# Mutating a minibinder against a Thiorhodovibrio nucleoid-associated protein

Target, from the nucleoid-associated protein Thi970DRAFT_02322: MIEDLDKILTIAGRMQTEMPALKEKLAATDFTAEAGGGAVSATVNGKLGIVDLKIAEQIRNDPTTDYDLLETLIKAAISAAQAQAADAAAKAMKELTGGMDIAEG

Starting minibinder, 73 residues: MSKEEKEKREKEREEKIEKAKKEIRKEKKKIDELAKERQNKPPDSPGPLPDLSKQIYEAMDNLLEAFKKILNA

Modelled complex:
């Protein structure tokens, strides 16, 4: 019982430092994805903030642009960038918590 | 301080720690499930991505708060 408490106190102390640092690192990381062969490029950060959105100049300057398709490509690019961010967050958290043993013993 | 007061404080401390341990186990399981779910999906597979990242950050916050409860117990 007391050894179990000492172990969890050590883990808790570590997490108090490491988890906020990981959140900050993820928030500072950008993830970029494209859709439509580069027609749309989206960048998000690790907190799902949309940092940038670019539409290729040839699309912007084309009066025949299919805006329904463009809206689809915008959603696809953002979704893909957010998928990269989610993967990075999940992997980082799994690695951080993978050594924890909180079993009751 | 009376014996009854010390026993009450010790019991309250034990209850706080045990509750926090349950919270930690819950959030760790959630993180493991979310990580496994993403590894089993194809790359670029769309999903409820704002929800997934939100769940990861919520689990991070909940885990941190549970560890703080243990340190302060």

The site was largely helical and rich in methionine and alanine. The binder's second helix laid M60, L63, L64 and F67 along a hydrophobic surface that included target M15, M19 and M93, while its first helix reached target T97, M100 and I102. Salt bridges joined binder R38 to target D87 and binder D61 to target K23.

All structures and binding changes here were computed rather than measured. Every mutation was in the binder, and each variant was built on and compared with the incumbent, the best design up to that point.

1. E18K/A35Q lowered predicted affinity relative to the starting design. Position 18 had no stable contact either way. Q35, on the first helix, kept alanine's contact with target A90 and hydrogen-bonded to target K94, but the binder shifted, separating its K28 from target T97 and its I31 from target M93. The new polar contacts may not have repaid the lost packing, and the starting design stayed.

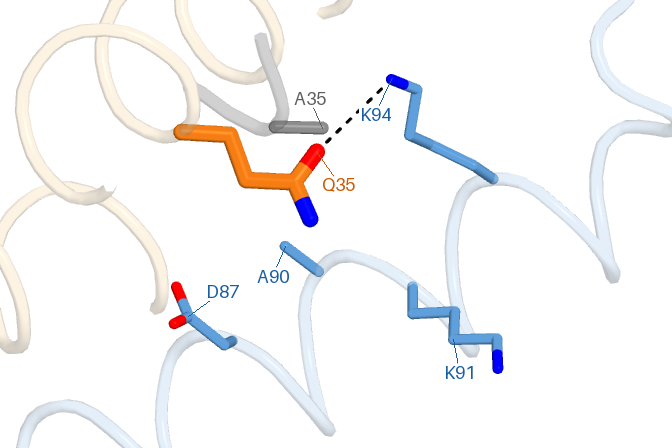
A35Q near target D87, A90, K91 and K94, with the old side chain gray, the new one orange and target residues blue. Each close-up shows one of several predicted models, with close polar atoms joined by dashes; a bond that most other predictions lack is treated as absent in the text.

2. In the predictions, K16E/L49P/M60L appeared to compromise binding severely and was dropped. On the second helix, L49 had touched target S79 and A83, and M60 target K23 and M93, while K16 had no regular partner. The variant could not be placed reliably. Proline may have disturbed the helix, or branched leucine may have fitted worse than flexible methionine.

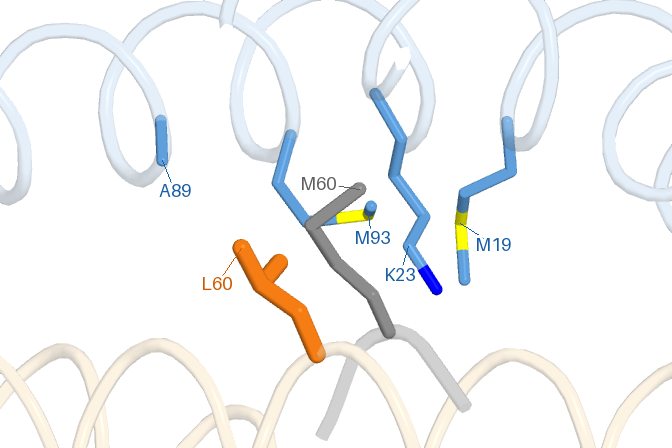
M60L with target M19, K23, A89 and M93.

3. The binder took on R13L/D61V, and a large predicted impairment followed. No dependable bound arrangement emerged, and the pair was discarded. R13 had only grazed target L5, whereas D61 had paired with target K23. Valine cannot form that salt bridge, a plausible cause, though it was not tested alone.

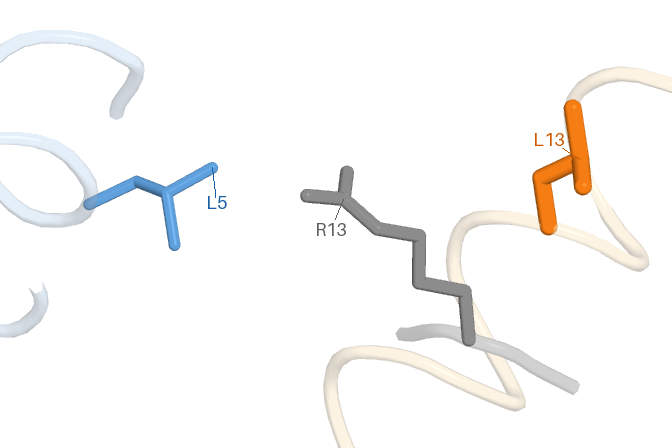
R13L near target L5, with the variant overlaid on the earlier design's pose.

4. L49I/L63I/L64Y improved predicted affinity and became the incumbent. I49 kept target S79 but no longer rested on A83, and I63 stayed against target M19. Y64 preserved leucine's packing with target Q16, M19 and P20 and added a hydrogen bond to Q16. Tyrosine plausibly suited this partly polar patch, though the gain belonged to all three mutations together.

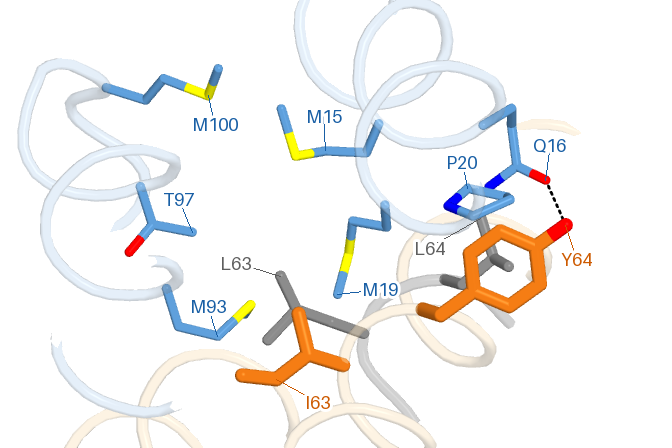
L64Y and L63I with target M15, Q16, M19, P20 and M93.

5. As modelled, R13L/I17V appeared to weaken binding and was not kept. On the first helix, R13 had brushed target L5 and L9, and I17 target L5 and I8. Both replacements settled more fully against L5, so the contacts did not explain the decline.

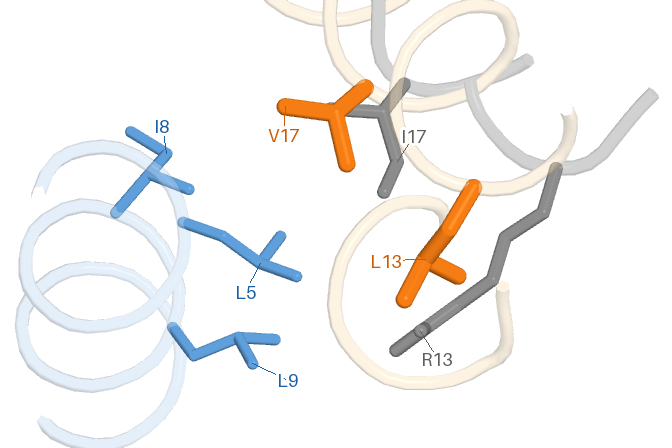
I17V and R13L beside target L5, I8 and L9.

6. Introducing A35Y/S53L had no net effect on predicted binding. Y35 lay against target D87 and A90, where alanine had scarcely reached A90. L53 extended serine's contact with target L48 to A85 and A86. The larger side chains found room without an evident benefit, and the incumbent stood.

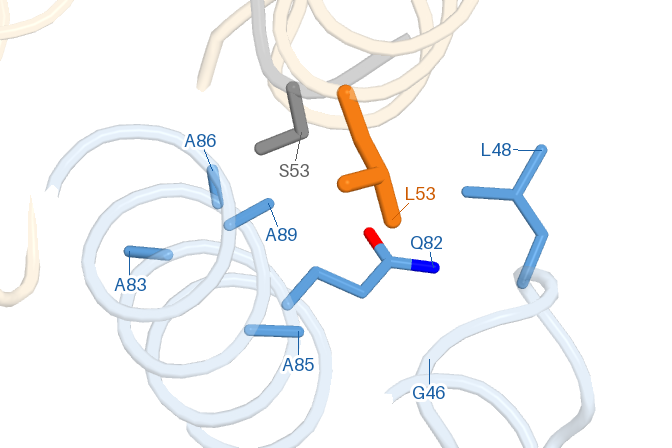
S53L with target L48, A85, A86 and their neighbours.

7. K21L/P50A raised predicted affinity and was carried forward. K21, on the first helix, had contacted target I8, while leucine reached both I8 and I102, a natural match for two hydrophobic residues. A50 lightly touched target Q82, where proline had made no lasting contact. Binder E14 and I17 also gained target I2, and binder P46 gained target K75. Better packing at 21, a more relaxed start to the second helix, or both could have helped.

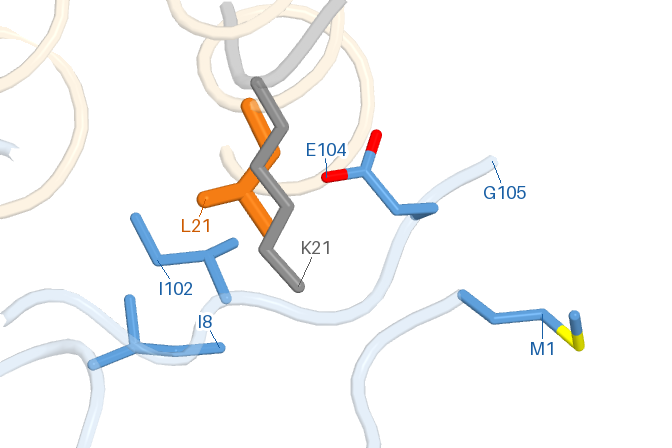
K21L with target M1, I8, I102 and E104.

8. By the calculations, S53T/K54H appeared to boost binding, giving a new incumbent. T53 contacted target A85 and A86 as well as serine's partner L48, and H54 rested on L48, which lysine had only skimmed. Binder M60 also gained target L26, and P43 reached target S79. Leucine at 53 had touched the same residues in variant 6 without a gain, so threonine's compact shape or the histidine may have mattered more than coverage.

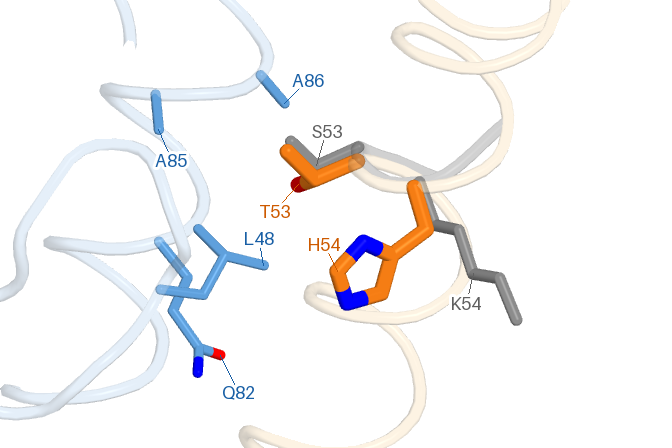
S53T and K54H with target L48, Q82, A85 and A86.

9. The binder received A35Q/N40G, and predicted binding suffered. Q35 made only glancing contact with target D87 and A90, little more than alanine had, and position 40 stayed off the target. Nearby, binder P43 lost target S79 and A80, and P46 lost target I78. The pair may have unsettled the loop between the helices, and it was set aside.

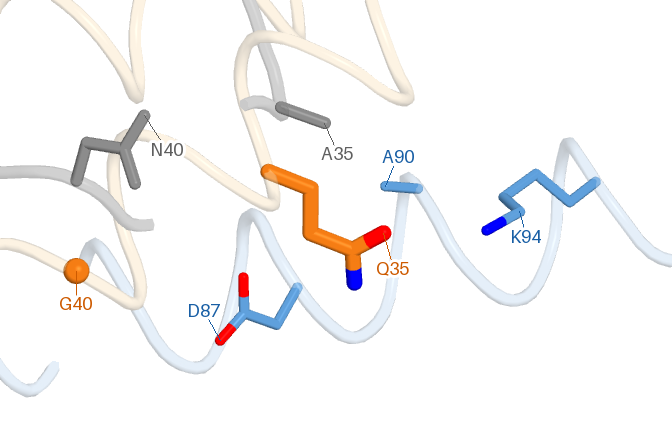
A35Q and N40G, shown with target D87, A90 and K94.

10. E18K/K28L left predicted affinity about level with the incumbent, which stayed. K18 gave up glutamate's hydrogen bond to the backbone of target M1. L28 lost lysine's bond to the backbone of target T97, but kept packing there and added target I102. Either those bonds contributed little or the hydrophobic contact made up for them.

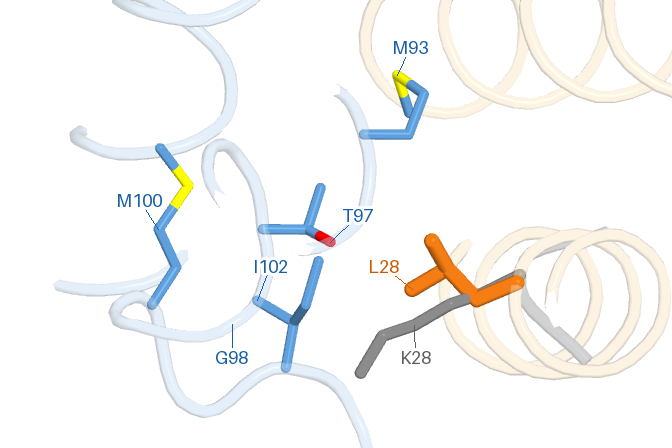
K28L with target M93, T97, M100 and I102.

11. In the predictions, L21K/A50P appeared to compromise binding and was rejected. This reversed variant 7. K21 kept target I8 but lost I102, while position 50 remained marginal. In the binder's loop, P43 lost its packing and S45 its backbone hydrogen bond, both with target S79. The result supported L21 and A50 as a pair without separating their roles.

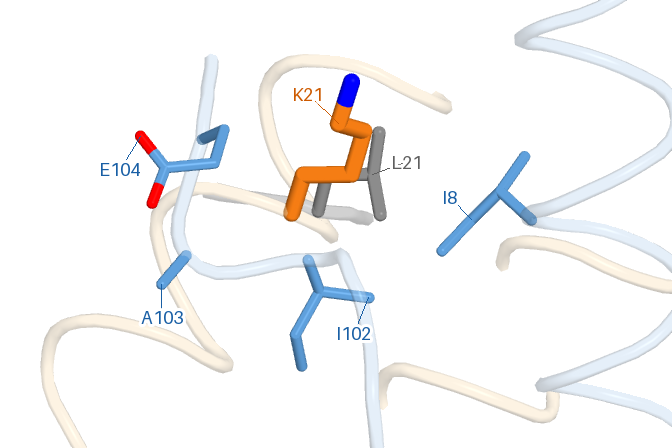
L21K with target I8, I102, A103 and E104.

12. Changing the binder by R9K/K28L/N40G brought no net change in expected binding, and the incumbent remained. Positions 9 and 40 had no persistent contacts before or after, and L28 again touched target T97 without the hydrogen bond. With E18K and N40G each tolerated in another combination, A35Q became the likelier culprit in variants 1 and 9.

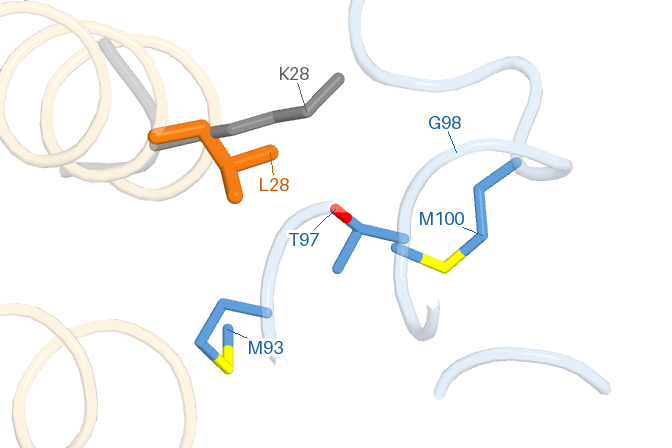
K28L with target M93, T97, G98 and M100.

13. K28H/F67I diminished predicted affinity and was not adopted. H28 still touched and hydrogen-bonded to target T97. F67, late in the second helix, had spanned target I11, A12, M15, M19, M100 and I102, whereas isoleucine reached only A12, M15 and Q16. Binder Y64 also lost its bond to target Q16, and I70 left target I8. Since position 28 had tolerated leucine, the missing aromatic ring seemed the more probable cause.

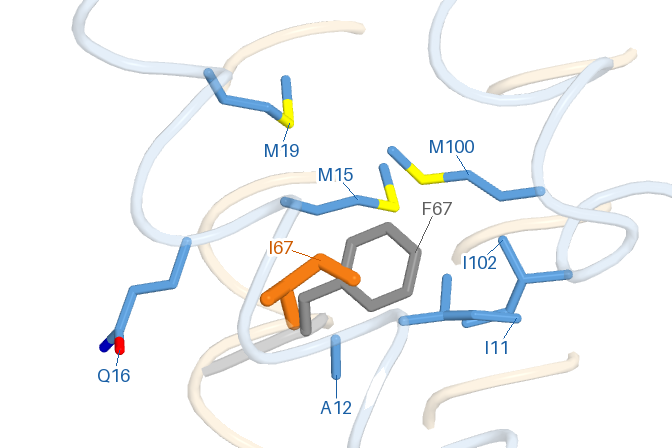
F67I among target I11, A12, M15, Q16, M19, M100 and I102.

14. As computed, L52V/I56W appeared to weaken binding sharply and was discarded. V52 lost leucine's faint contact with target A86. I56 had sat against target A86 and A89, but tryptophan met A90 instead, and binder K28 and I31 parted from target T97 and A90, respectively. The large ring may have propped the binder away from a surface that favored close approach.

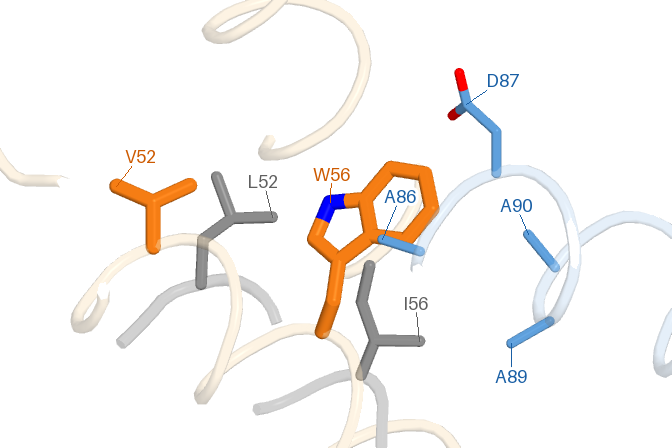
I56W and L52V facing target A86, D87, A89 and A90.

15. The binder was altered by R38Y/M60L, and predicted binding fell steeply, leaving the incumbent in place. Y38 hydrogen-bonded to the backbone of target A83 but could not replace arginine's salt bridge to target D87. L60 kept target M93 while trading L22 and L26 for M19, and binder P43 came away from target S79. Lost charge pairing and shorter reach were both plausible causes. M60L had also featured in variant 2, but never alone.

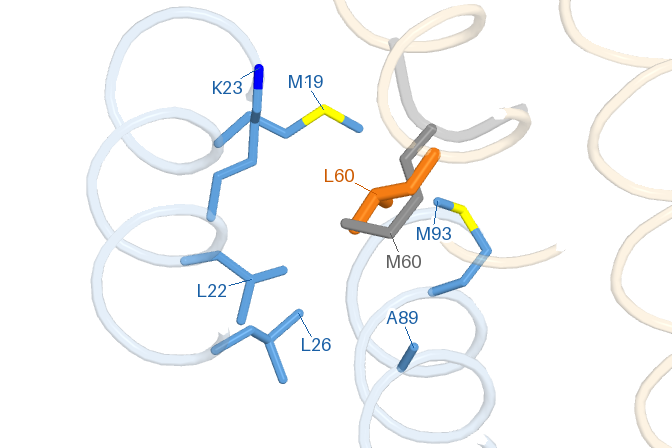
M60L with target M19, L22, K23, L26 and M93.

16. E14I/R25K roughly retained predicted affinity and did not displace the incumbent. I14 touched target I2 as glutamate had, and K25 preserved arginine's salt bridge to target E104, suggesting that either positive side chain would serve. Binder M60 lost target L26 at no apparent net cost, so that contact alone probably did not explain the previous variant's fall.

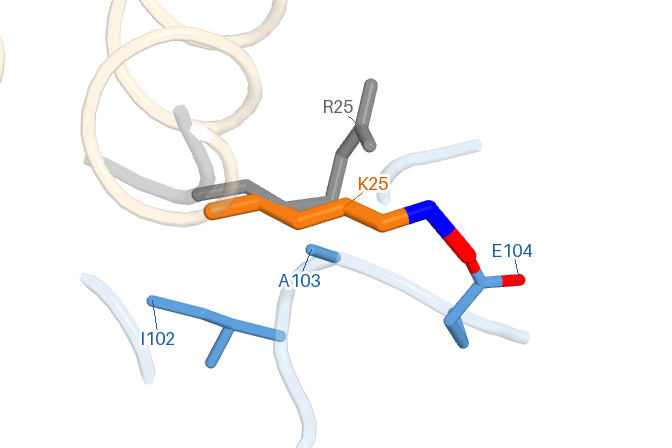
R25K beside target I102, A103 and E104.

The best design was variant 8, which carried K21L/L49I/P50A/S53T/K54H/L63I/L64Y. It had a confidently modelled interface and was predicted to bind far better than the start.

Final sequence: MSKEEKEKREKEREEKIEKALKEIRKEKKKIDELAKERQNKPPDSPGPIADLTHQIYEAMDNIYEAFKKILNA

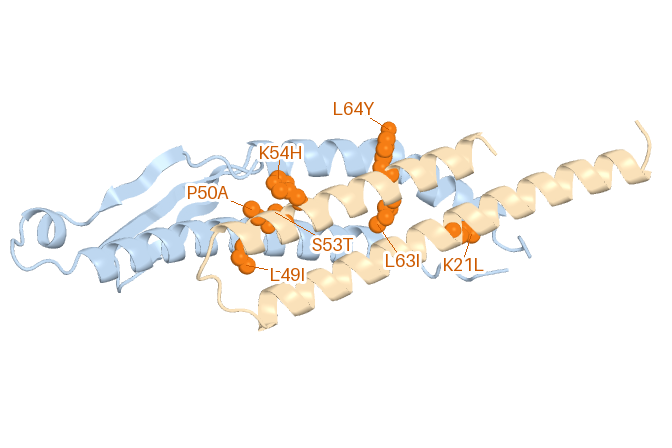
The final complex, with the target pale blue, the binder pale orange and side chains that differ from the start as orange spheres.

For this target, the predictions favored a closely fitted hydrophobic face on the binder's second helix. That meant aromatic F67 among target M15, M19 and M100, flexible M60 by target L22 and M93, and Y64 offering both a ring and a hydrogen bond to target Q16, alongside I63. Compact I49, T53 and I56 suited the target's alanine-rich helix, with H54 on target L48. Hydrophobic L21 between target I8 and I102 was favored together with A50.

Around that core, the preferred designs kept binder R38 opposite target D87, D61 opposite target K23, a positive residue at 25 opposite target E104, and the loop seated on target S79. Binder positions 14, 18 and 28 seemed more forgiving. The predictions argued against tryptophan at 56, leucine at 60, a smaller residue at 67, proline at 49 or 50, glutamine at 35, and removing the charge at 38 or 61, although each warning was inferred from combined mutations.